Nanobody design against the UPF0147 protein GXO28_07170

The surface covered by the nanobody was a helical face of GXO28_07170, a UPF0147 protein from Methanopyri. It mixed alanines and larger aliphatic side chains with glutamines, whose amides can both donate and accept hydrogen bonds, and a few charged residues.

Target sequence: MTDYSQIFEQCRQLLDERIIQDDQIPRNVRRAAKKAIEILEDEGQSPGVRASTAISTLEEVVNDQNTPEYARPVLLQVIAALEQVRDEV

Starting nanobody: QVQLVESGGGLVQAGGSLRLSCAASGRTSSLLAMGWFRQAQGKEREFVATILWLLNISYYTNSVKGRFTISRDDATNTVYLQMNSLKPEDTAIYYCAAAEDLGGYRLYDPEAYEYWGQGTQVTVSS

Co-folded model of the target and the binder:
């Protein structure tokens, strides 16, 4: 089976490095990325619930008019990886 | 907007190896995933392997796991499929595919992919 812990950590690193640490990205997008990381780190929930909830959080901002075009591929990568985790559980 | 060109197909004996490549050109800066599907005569296209570009995470169909390896080269926007321990049932036309947005489809679903190459024939003789 997929090692969901490694996938979640890779997603966290990408979100931190490419979204959260970039001050040119609007606060609502950076806040959504932070919330997604918190959701993924909540070990009190199953991996499928964590993935599904984080996906929903990121989807709120991926098509937002103010989300920079260069940020969208980052968000979509994380969503795609989390969808695979969600679908396995 | 994105063109995909496959190469590397051919005829090989069972147990042999082939390496496919797929070069992407055009507006490639927002590609999400690139991968491979195959279609044997009389069958539907089936998922083989895909790679998420930025995360560098690879996914494989079960029948090729451990035998095939997908990899990418950022500098040339090229994806490779190294196929080892080939079997006659691997015989098919192999298509490169790419997506910018999965559109709610799964990575193994051909409908997730917006761009397709013309295919390269792989024939594995017994």

Residues are numbered sequentially along each chain, not by an antibody scheme. All structures and outcomes here were computed, not measured.

At the start, the binder's CDR2 supplied most of the interface. Leu52 lay on target Ala80 and Ala81, Leu54 and Leu55 shared target Leu14, Ile57 met target Ile7 and Gln10, and Tyr59 rested on target Gln84. Target Gln77 hydrogen-bonded to the backbone of both CDR1 and CDR2. In CDR3, Asp101 and Arg106 formed salt bridges with target Arg72 and Asp87, respectively. Each candidate was made from, and compared with, the template, meaning the best design up to that point.

The binder bearing S58A+D101P+E114K was predicted to stick to the target less well than the starting template. In CDR3, Pro101 still lay against target Leu76 but could not pair with Arg72, while binder positions 58 and 114 had no lasting contact. Some CDR1 and CDR2 contacts also disappeared, so proline's rigid backbone may have disturbed the neighbouring loops. The template was kept.

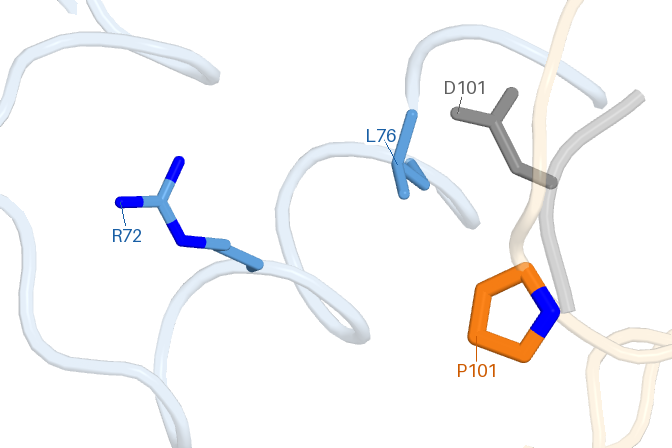
D101P beside target Arg72 and Leu76, with the old side chain gray, the new one orange and target residues blue. Each close-up shows one of several predicted models, with close polar atoms joined by dashes; a bond that most other predictions lack is treated as absent in the text.

After L54M+R106K, the binder was expected to bind more tightly, and it became the template. In CDR2, Met54 retained leucine's contacts with target Pro73, Val74 and Gln77, though not Leu14. In CDR3, Lys106 preserved the salt bridge to target Asp87 but sat near the similarly charged Arg86. Flexible methionine may suit this largely nonpolar patch, but the contacts did not explain the gain.

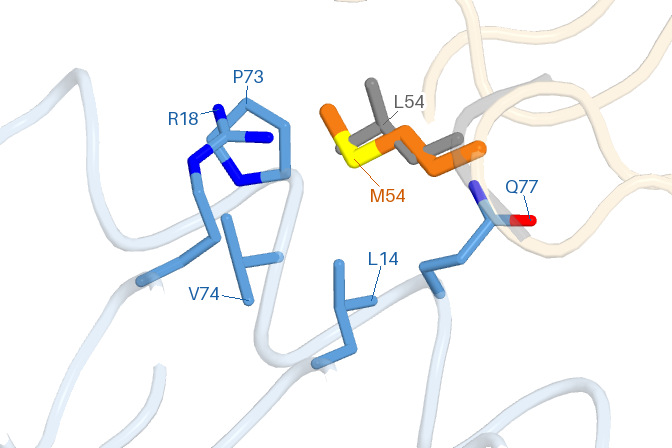
L54M with target Leu14, Pro73, Val74 and Gln77.

The L32V+L55H+D101F variant was modelled as a far worse binder than the template and could not be placed reliably on the target. Binder Leu32 had covered target Leu76, Gln77 and Ala80, Leu55 had nestled among target Gln10, Cys11, Leu14 and Gln77, and Asp101 had leaned on target Leu76. A shorter valine and a more polar histidine plausibly weakened both leucine sites at once.

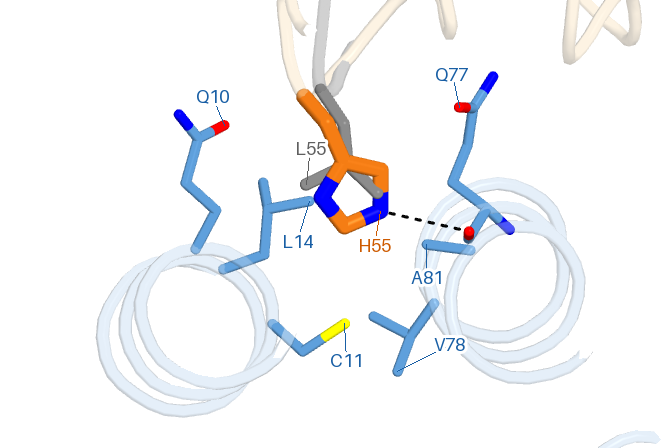
L55H with target Gln10, Cys11, Leu14 and Gln77.

S29Y+S30G+D101A rendered the binder stickier in the prediction, and all were carried forward. Where Ser29 of CDR1 had made no lasting contact, Tyr29 laid its ring against target Tyr70 and Pro73 and hydrogen-bonded to the Tyr70 backbone. This added contact probably helped, perhaps aided by flexibility at binder Gly30, which only grazed target Pro73, as serine had. Binder Ala101 kept little hold on target Leu76, so an acid at position 101 appeared dispensable.

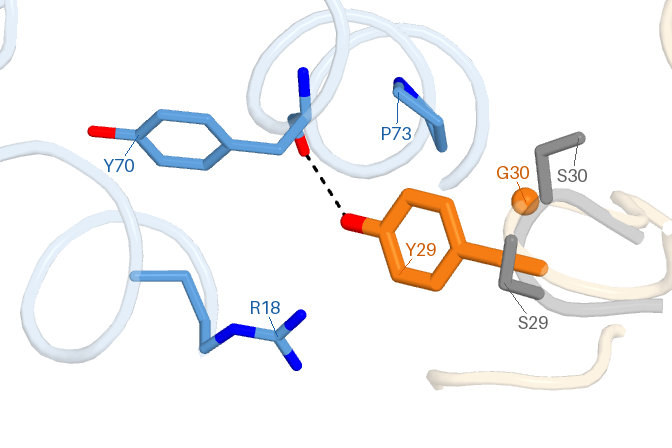
S29Y+S30G with target Arg18, Tyr70 and Pro73.

The candidate bearing Y29S+M54L+P110L was predicted to hold the target less well than the template. Returning binder position 29 to serine removed the contacts with target Tyr70 and Pro73. Binder Leu54 also missed target Leu14, which Met54 reached in this template, and position 110 stayed off the interface. The result supported the tyrosine and methionine together without separating them.

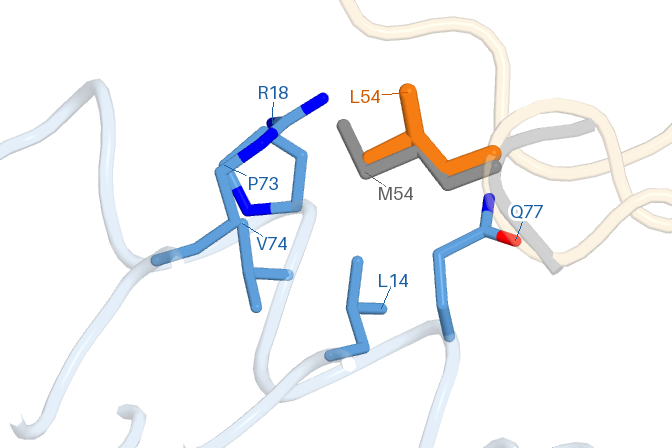
M54L with target Leu14, Pro73, Val74 and Gln77.

After Y29F+L31F+L52F, predicted binding was far looser. Lacking the hydroxyl, binder Phe29 lost target Tyr70 and only brushed Pro73, while Phe31 stayed as marginal as the leucine before it. Binder Phe52 added target Gln77 to its contacts with Ala80 and Ala81, but the nearby Leu55 backbone lost its hydrogen bonds to target Gln10 and Gln77. Both loops may have been less well seated.

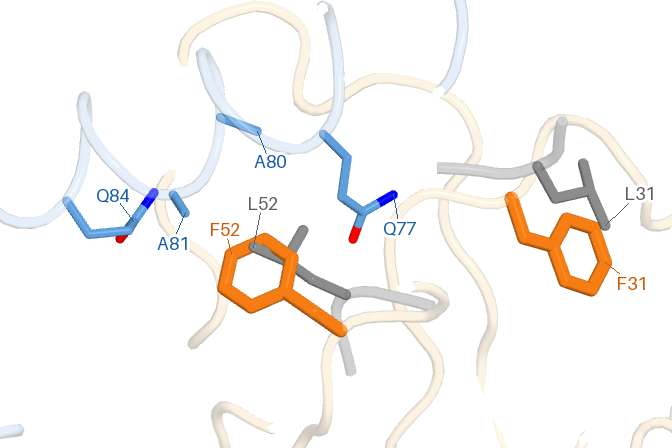
L52F+L31F with target Gln77, Ala80, Ala81 and Gln84.

The L52Y+K106Y variant was computed to be a far worse binder. Its Tyr52 exchanged target Ala80 for Gln77, and its Leu55 lost both the packing against target Cys11 and the backbone bond to Gln10. Neutral Tyr106 could not replace lysine's salt bridge to target Asp87 and found no lasting partner. Either loss could have mattered.

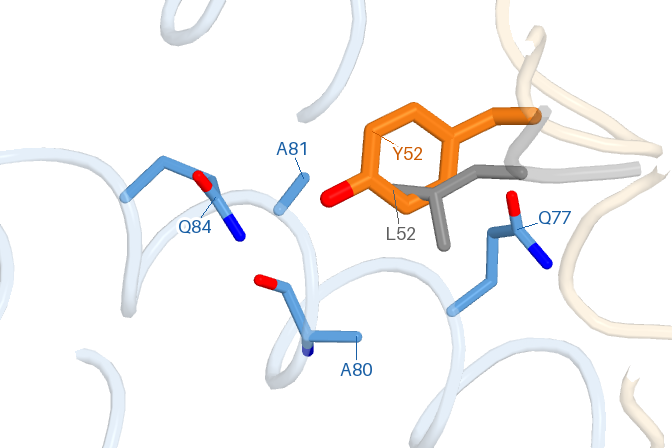
L52Y with target Gln77, Ala80, Ala81 and Gln84.

G30V+L102D made the modelled binder far less sticky. Val30 lost glycine's light touch on target Pro73, and Asp102 skimmed target Leu76 instead of Ala80 and Glu83. Binder Tyr29 came away from target Tyr70, and Leu52 from target Ala80, although Tyr105 gained target Leu76 and Ile79. Branched valine may have restricted the CDR1 shape that presented Tyr29.

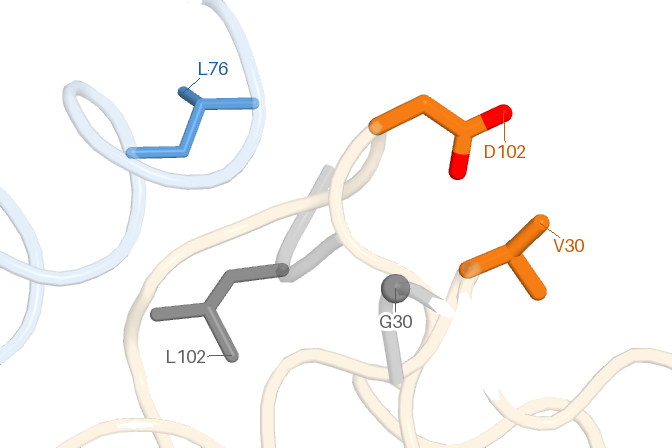
L102D+G30V with target Leu76, the old binder laid onto the new pose.

The binder bearing A99N+E114G was predicted to stick better than the template and replaced it. Neither CDR3 position made a lasting target contact before or after substitution. The visible gain was in CDR1, where the Leu31 backbone formed a hydrogen bond with target Gln77. Any benefit was presumably indirect, through loop shape, and could not be assigned to either substitution.

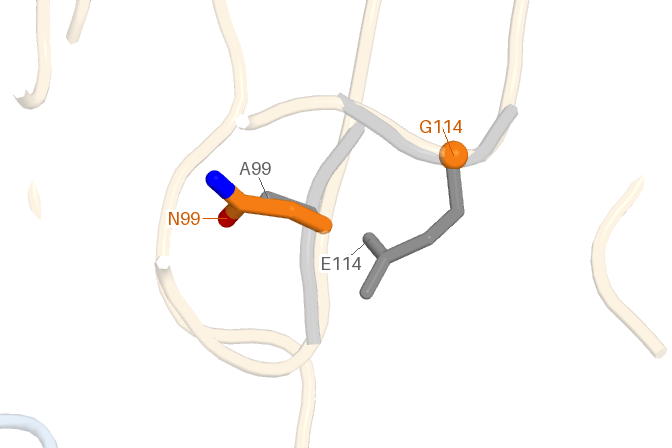
A99N+E114G, with no target residue near enough to be drawn.

After G30F+L31M+Y59L, the binder was expected to bind far more loosely. Its Leu59 still rested on target Gln84, but Phe30 found no partner and Met31 lacked the backbone bond to target Gln77. The binder shifted, gaining contacts elsewhere while Tyr29 left target Tyr70 and Pro73. As with valine, a larger residue at position 30 may have dislodged the adjacent tyrosine.

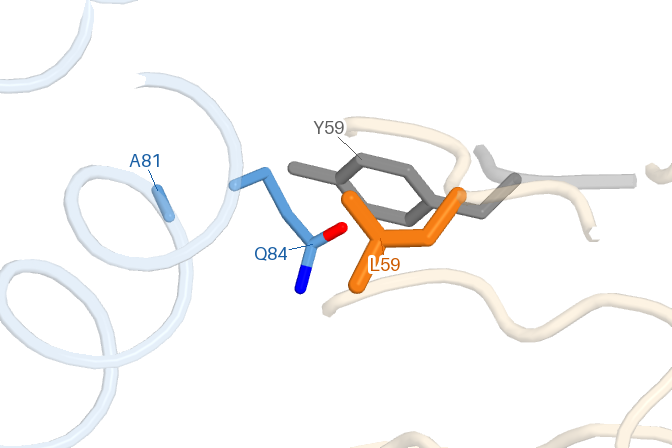
Y59L with target Ala81 and Gln84.

The L31I+L102I variant was a far worse binder in the prediction. Binder Ile31 lost the backbone bond to target Gln77, Ile102 lost leucine's faint contact with target Ala80 and Glu83, and Tyr29 slipped off target Pro73. Isoleucine matches leucine in size but branches nearer the backbone, which may have been enough to reshape these loops.

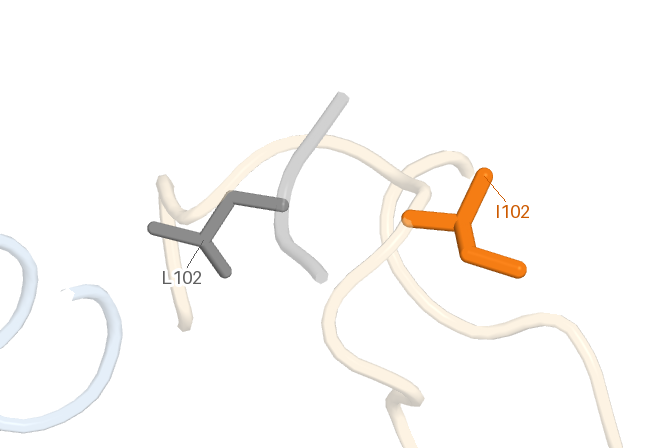
L102I, with the old binder laid onto the new pose and no target residue near enough to be drawn.

L32F+L52N left the binder far less sticky by computation, with no dependable placement on the target. Binder Leu32 had covered target Gln77 and Ala80, and Leu52 the target's Ala80 and Ala81. Alanine side chains offer asparagine no hydrogen-bond partner, and a nearby phenyl ring may have crowded the same patch.

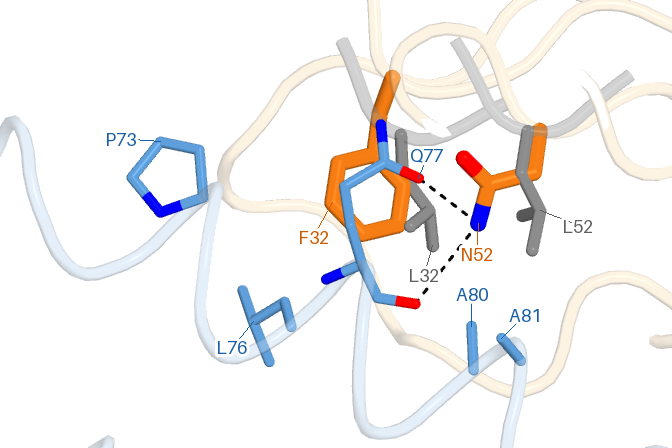
L32F+L52N with target Leu76, Gln77, Ala80 and Ala81.

The candidate bearing L52V+W53Y was predicted to stick far less well than the template. Its shorter Val52 met target Gln77 instead of the alanine pair. Binder Tyr53 gained a backbone bond to that glutamine, which tryptophan had only grazed, but Met54 lost target Leu14 and Leu55 lost its backbone bonds to target Gln10 and Gln77. The new bond apparently could not offset the disturbance along CDR2.

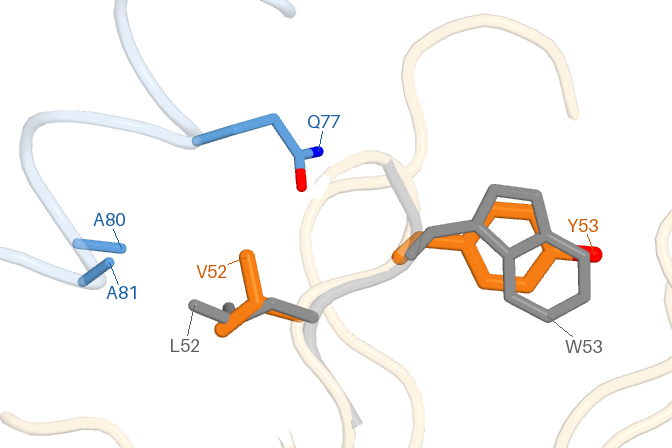
L52V+W53Y with target Gln77, Ala80 and Ala81.

After L32F+W53T, modelled binding was far weaker. Binder Phe32 kept leucine's contacts and added target Leu76, while Thr53, like tryptophan, hardly met target Gln77. These local contacts did not explain the drop. A likelier cause lay further along CDR1, where Tyr29 lost its hold on target Tyr70 and Pro73.

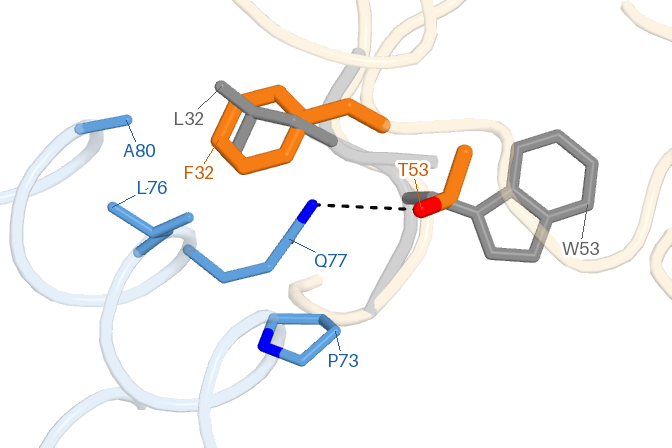
L32F+W53T with target Pro73, Leu76, Gln77 and Ala80.

The L31I+L55R+L102P variant was predicted to be a far worse binder, and it adopted a different pose. Its Arg55 abandoned the site around target Cys11 and Leu14, forming salt bridges with target Glu59 and Glu83 and hydrogen bonds with target Ser52 and Ser56. Binder Ile31 lost target Gln77, and Pro102 only skimmed target Gln84. A charge was probably unwelcome in leucine's site, and the new polar contacts did not make up for the original interface.

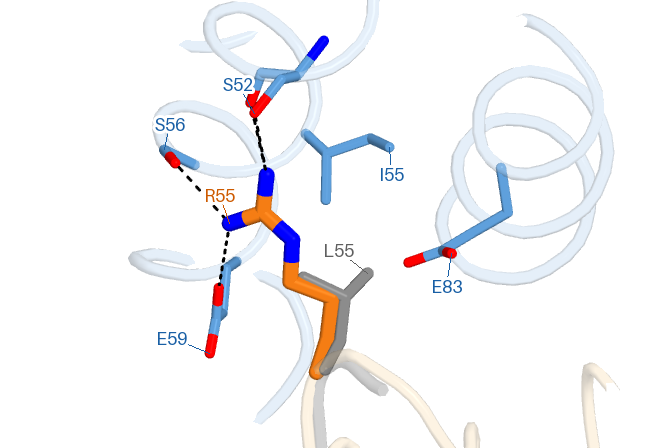
L55R with target Ser52, Ile55, Ser56, Glu59 and Glu83, the old binder laid onto the new pose.

Y29F+L52I rendered the modelled binder far less sticky. Phe29 lay against target Glu69 and Pro73 but had no hydroxyl to offer the Tyr70 backbone. Binder Ile52 kept the target's alanine pair and added Gln77, yet Leu55 again lost its backbone bonds to target Gln10 and Gln77. Retaining nonpolar contact seemed insufficient when those hydrogen bonds were gone.

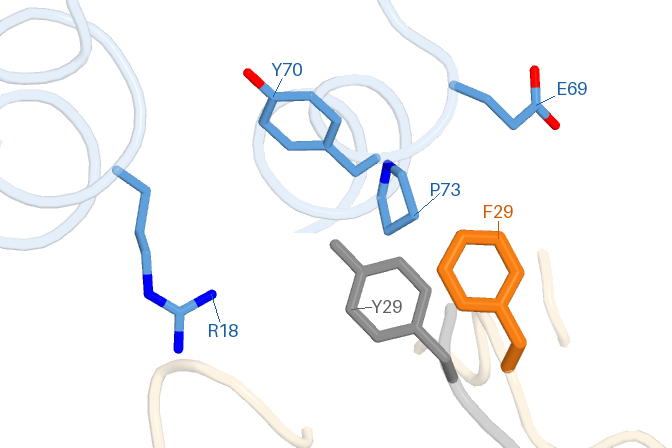
Y29F with target Arg18, Glu69, Tyr70 and Pro73.

The binder bearing I57L+E100M+K106R was expected to stick less well than the template. Leu57 only brushed target Ile7 and Gln10, where isoleucine had fitted closely, and Met100 lost a faint contact with target Leu76. Binder Arg106 made no salt bridge to target Asp87, although arginine had done so in the starting design. That pairing therefore seemed to depend on the surrounding loop as well as on charge.

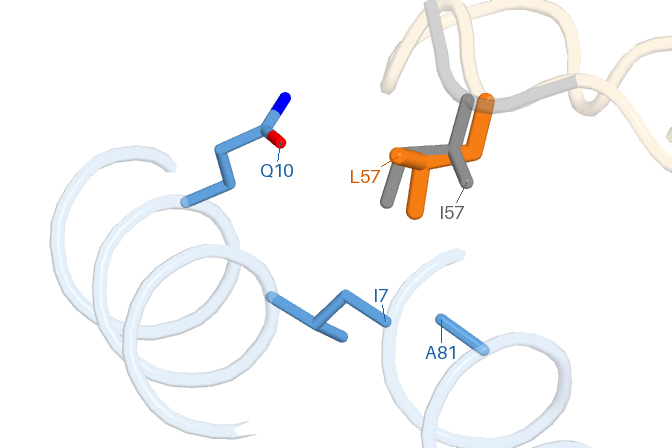
I57L with target Ile7, Gln10 and Ala81.

After M54A+Y59S, computed binding was far looser. Binder Ala54 held on to target Gln77 but was too short for Leu14, Pro73 and Val74, and Ser59 replaced ring packing on target Gln84 with a hydrogen bond. The binder shifted, and its Tyr29 left target Tyr70 and Pro73. Removing so much nonpolar surface probably loosened CDR2.

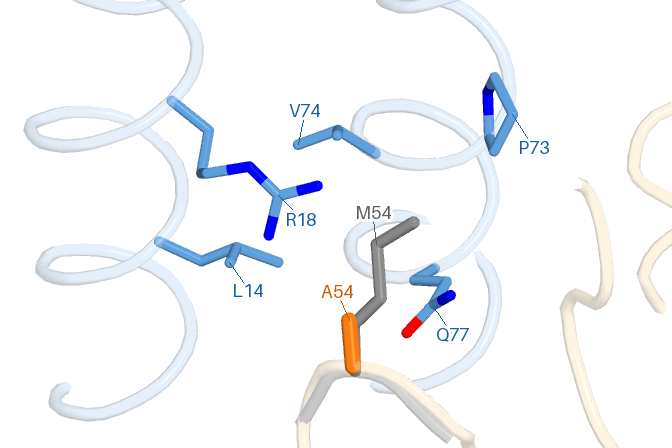
M54A with target Leu14, Pro73, Val74 and Gln77.

The M54V+L107D variant was modelled as a far worse binder, with no trustworthy arrangement on the target. Valine presumably lacked methionine's reach across target Leu14, Pro73 and Val74. Aspartate put a charge where binder Leu107 had rested on target Gln84, about a helical turn from the acidic Asp87, and may also have contributed.

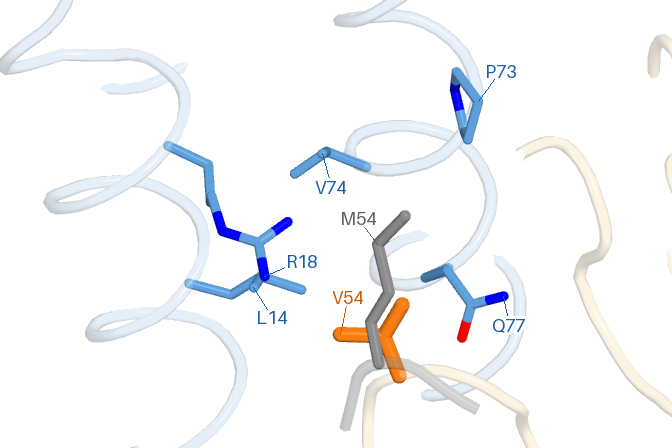
M54V with target Leu14, Pro73, Val74 and Gln77.

The best design overall carried S29Y+S30G+L54M+A99N+D101A+K106R+E114G. It was predicted to bind far better than the starting nanobody, and its interface was modelled with confidence.

Final nanobody: QVQLVESGGGLVQAGGSLRLSCAASGRTYGLLAMGWFRQAQGKEREFVATILWMLNISYYTNSVKGRFTISRDDATNTVYLQMNSLKPEDTAIYYCAANEALGGYKLYDPEAYGYWGQGTQVTVSS

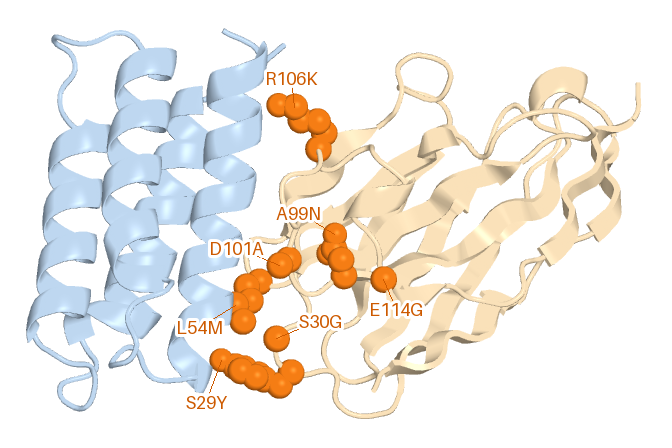
The whole final complex, with the target pale blue, the binder pale orange and side chains that differ from the start as orange spheres.

The predictions favored a binder that surrounded target Gln77 with backbone hydrogen bonds, from positions 31, 32, 54 and 55, and covered the adjacent surface with aliphatic side chains. In CDR2 that meant Leu52 on target Ala80 and Ala81, a long, flexible Met54 across target Leu14, Pro73 and Val74, Leu55 against target Gln10, Cys11 and Leu14, and Ile57 on target Ile7 and Gln10. In CDR1 they favored leucines at 31 and 32, a small residue at 30, and tyrosine at 29, offering both ring and hydroxyl to target Tyr70. Binder Tyr59 and Leu107 covered target Gln84, and a positive side chain at 106 paired with target Asp87.

The predictions disfavored every candidate that replaced binder Leu52, whether with an aromatic, polar or beta-branched residue, and every one that replaced Leu31 or Leu32. They also went against candidates with bulk at 30, phenylalanine or a return to serine at 29, a short side chain at 54, histidine or arginine at 55, or aspartate at 102 or 107. Because substitutions always came in groups, these preferences remain inferences. Across the candidates, new contacts elsewhere did not make up in predicted binding for dislodging Tyr29 or the CDR2 backbone.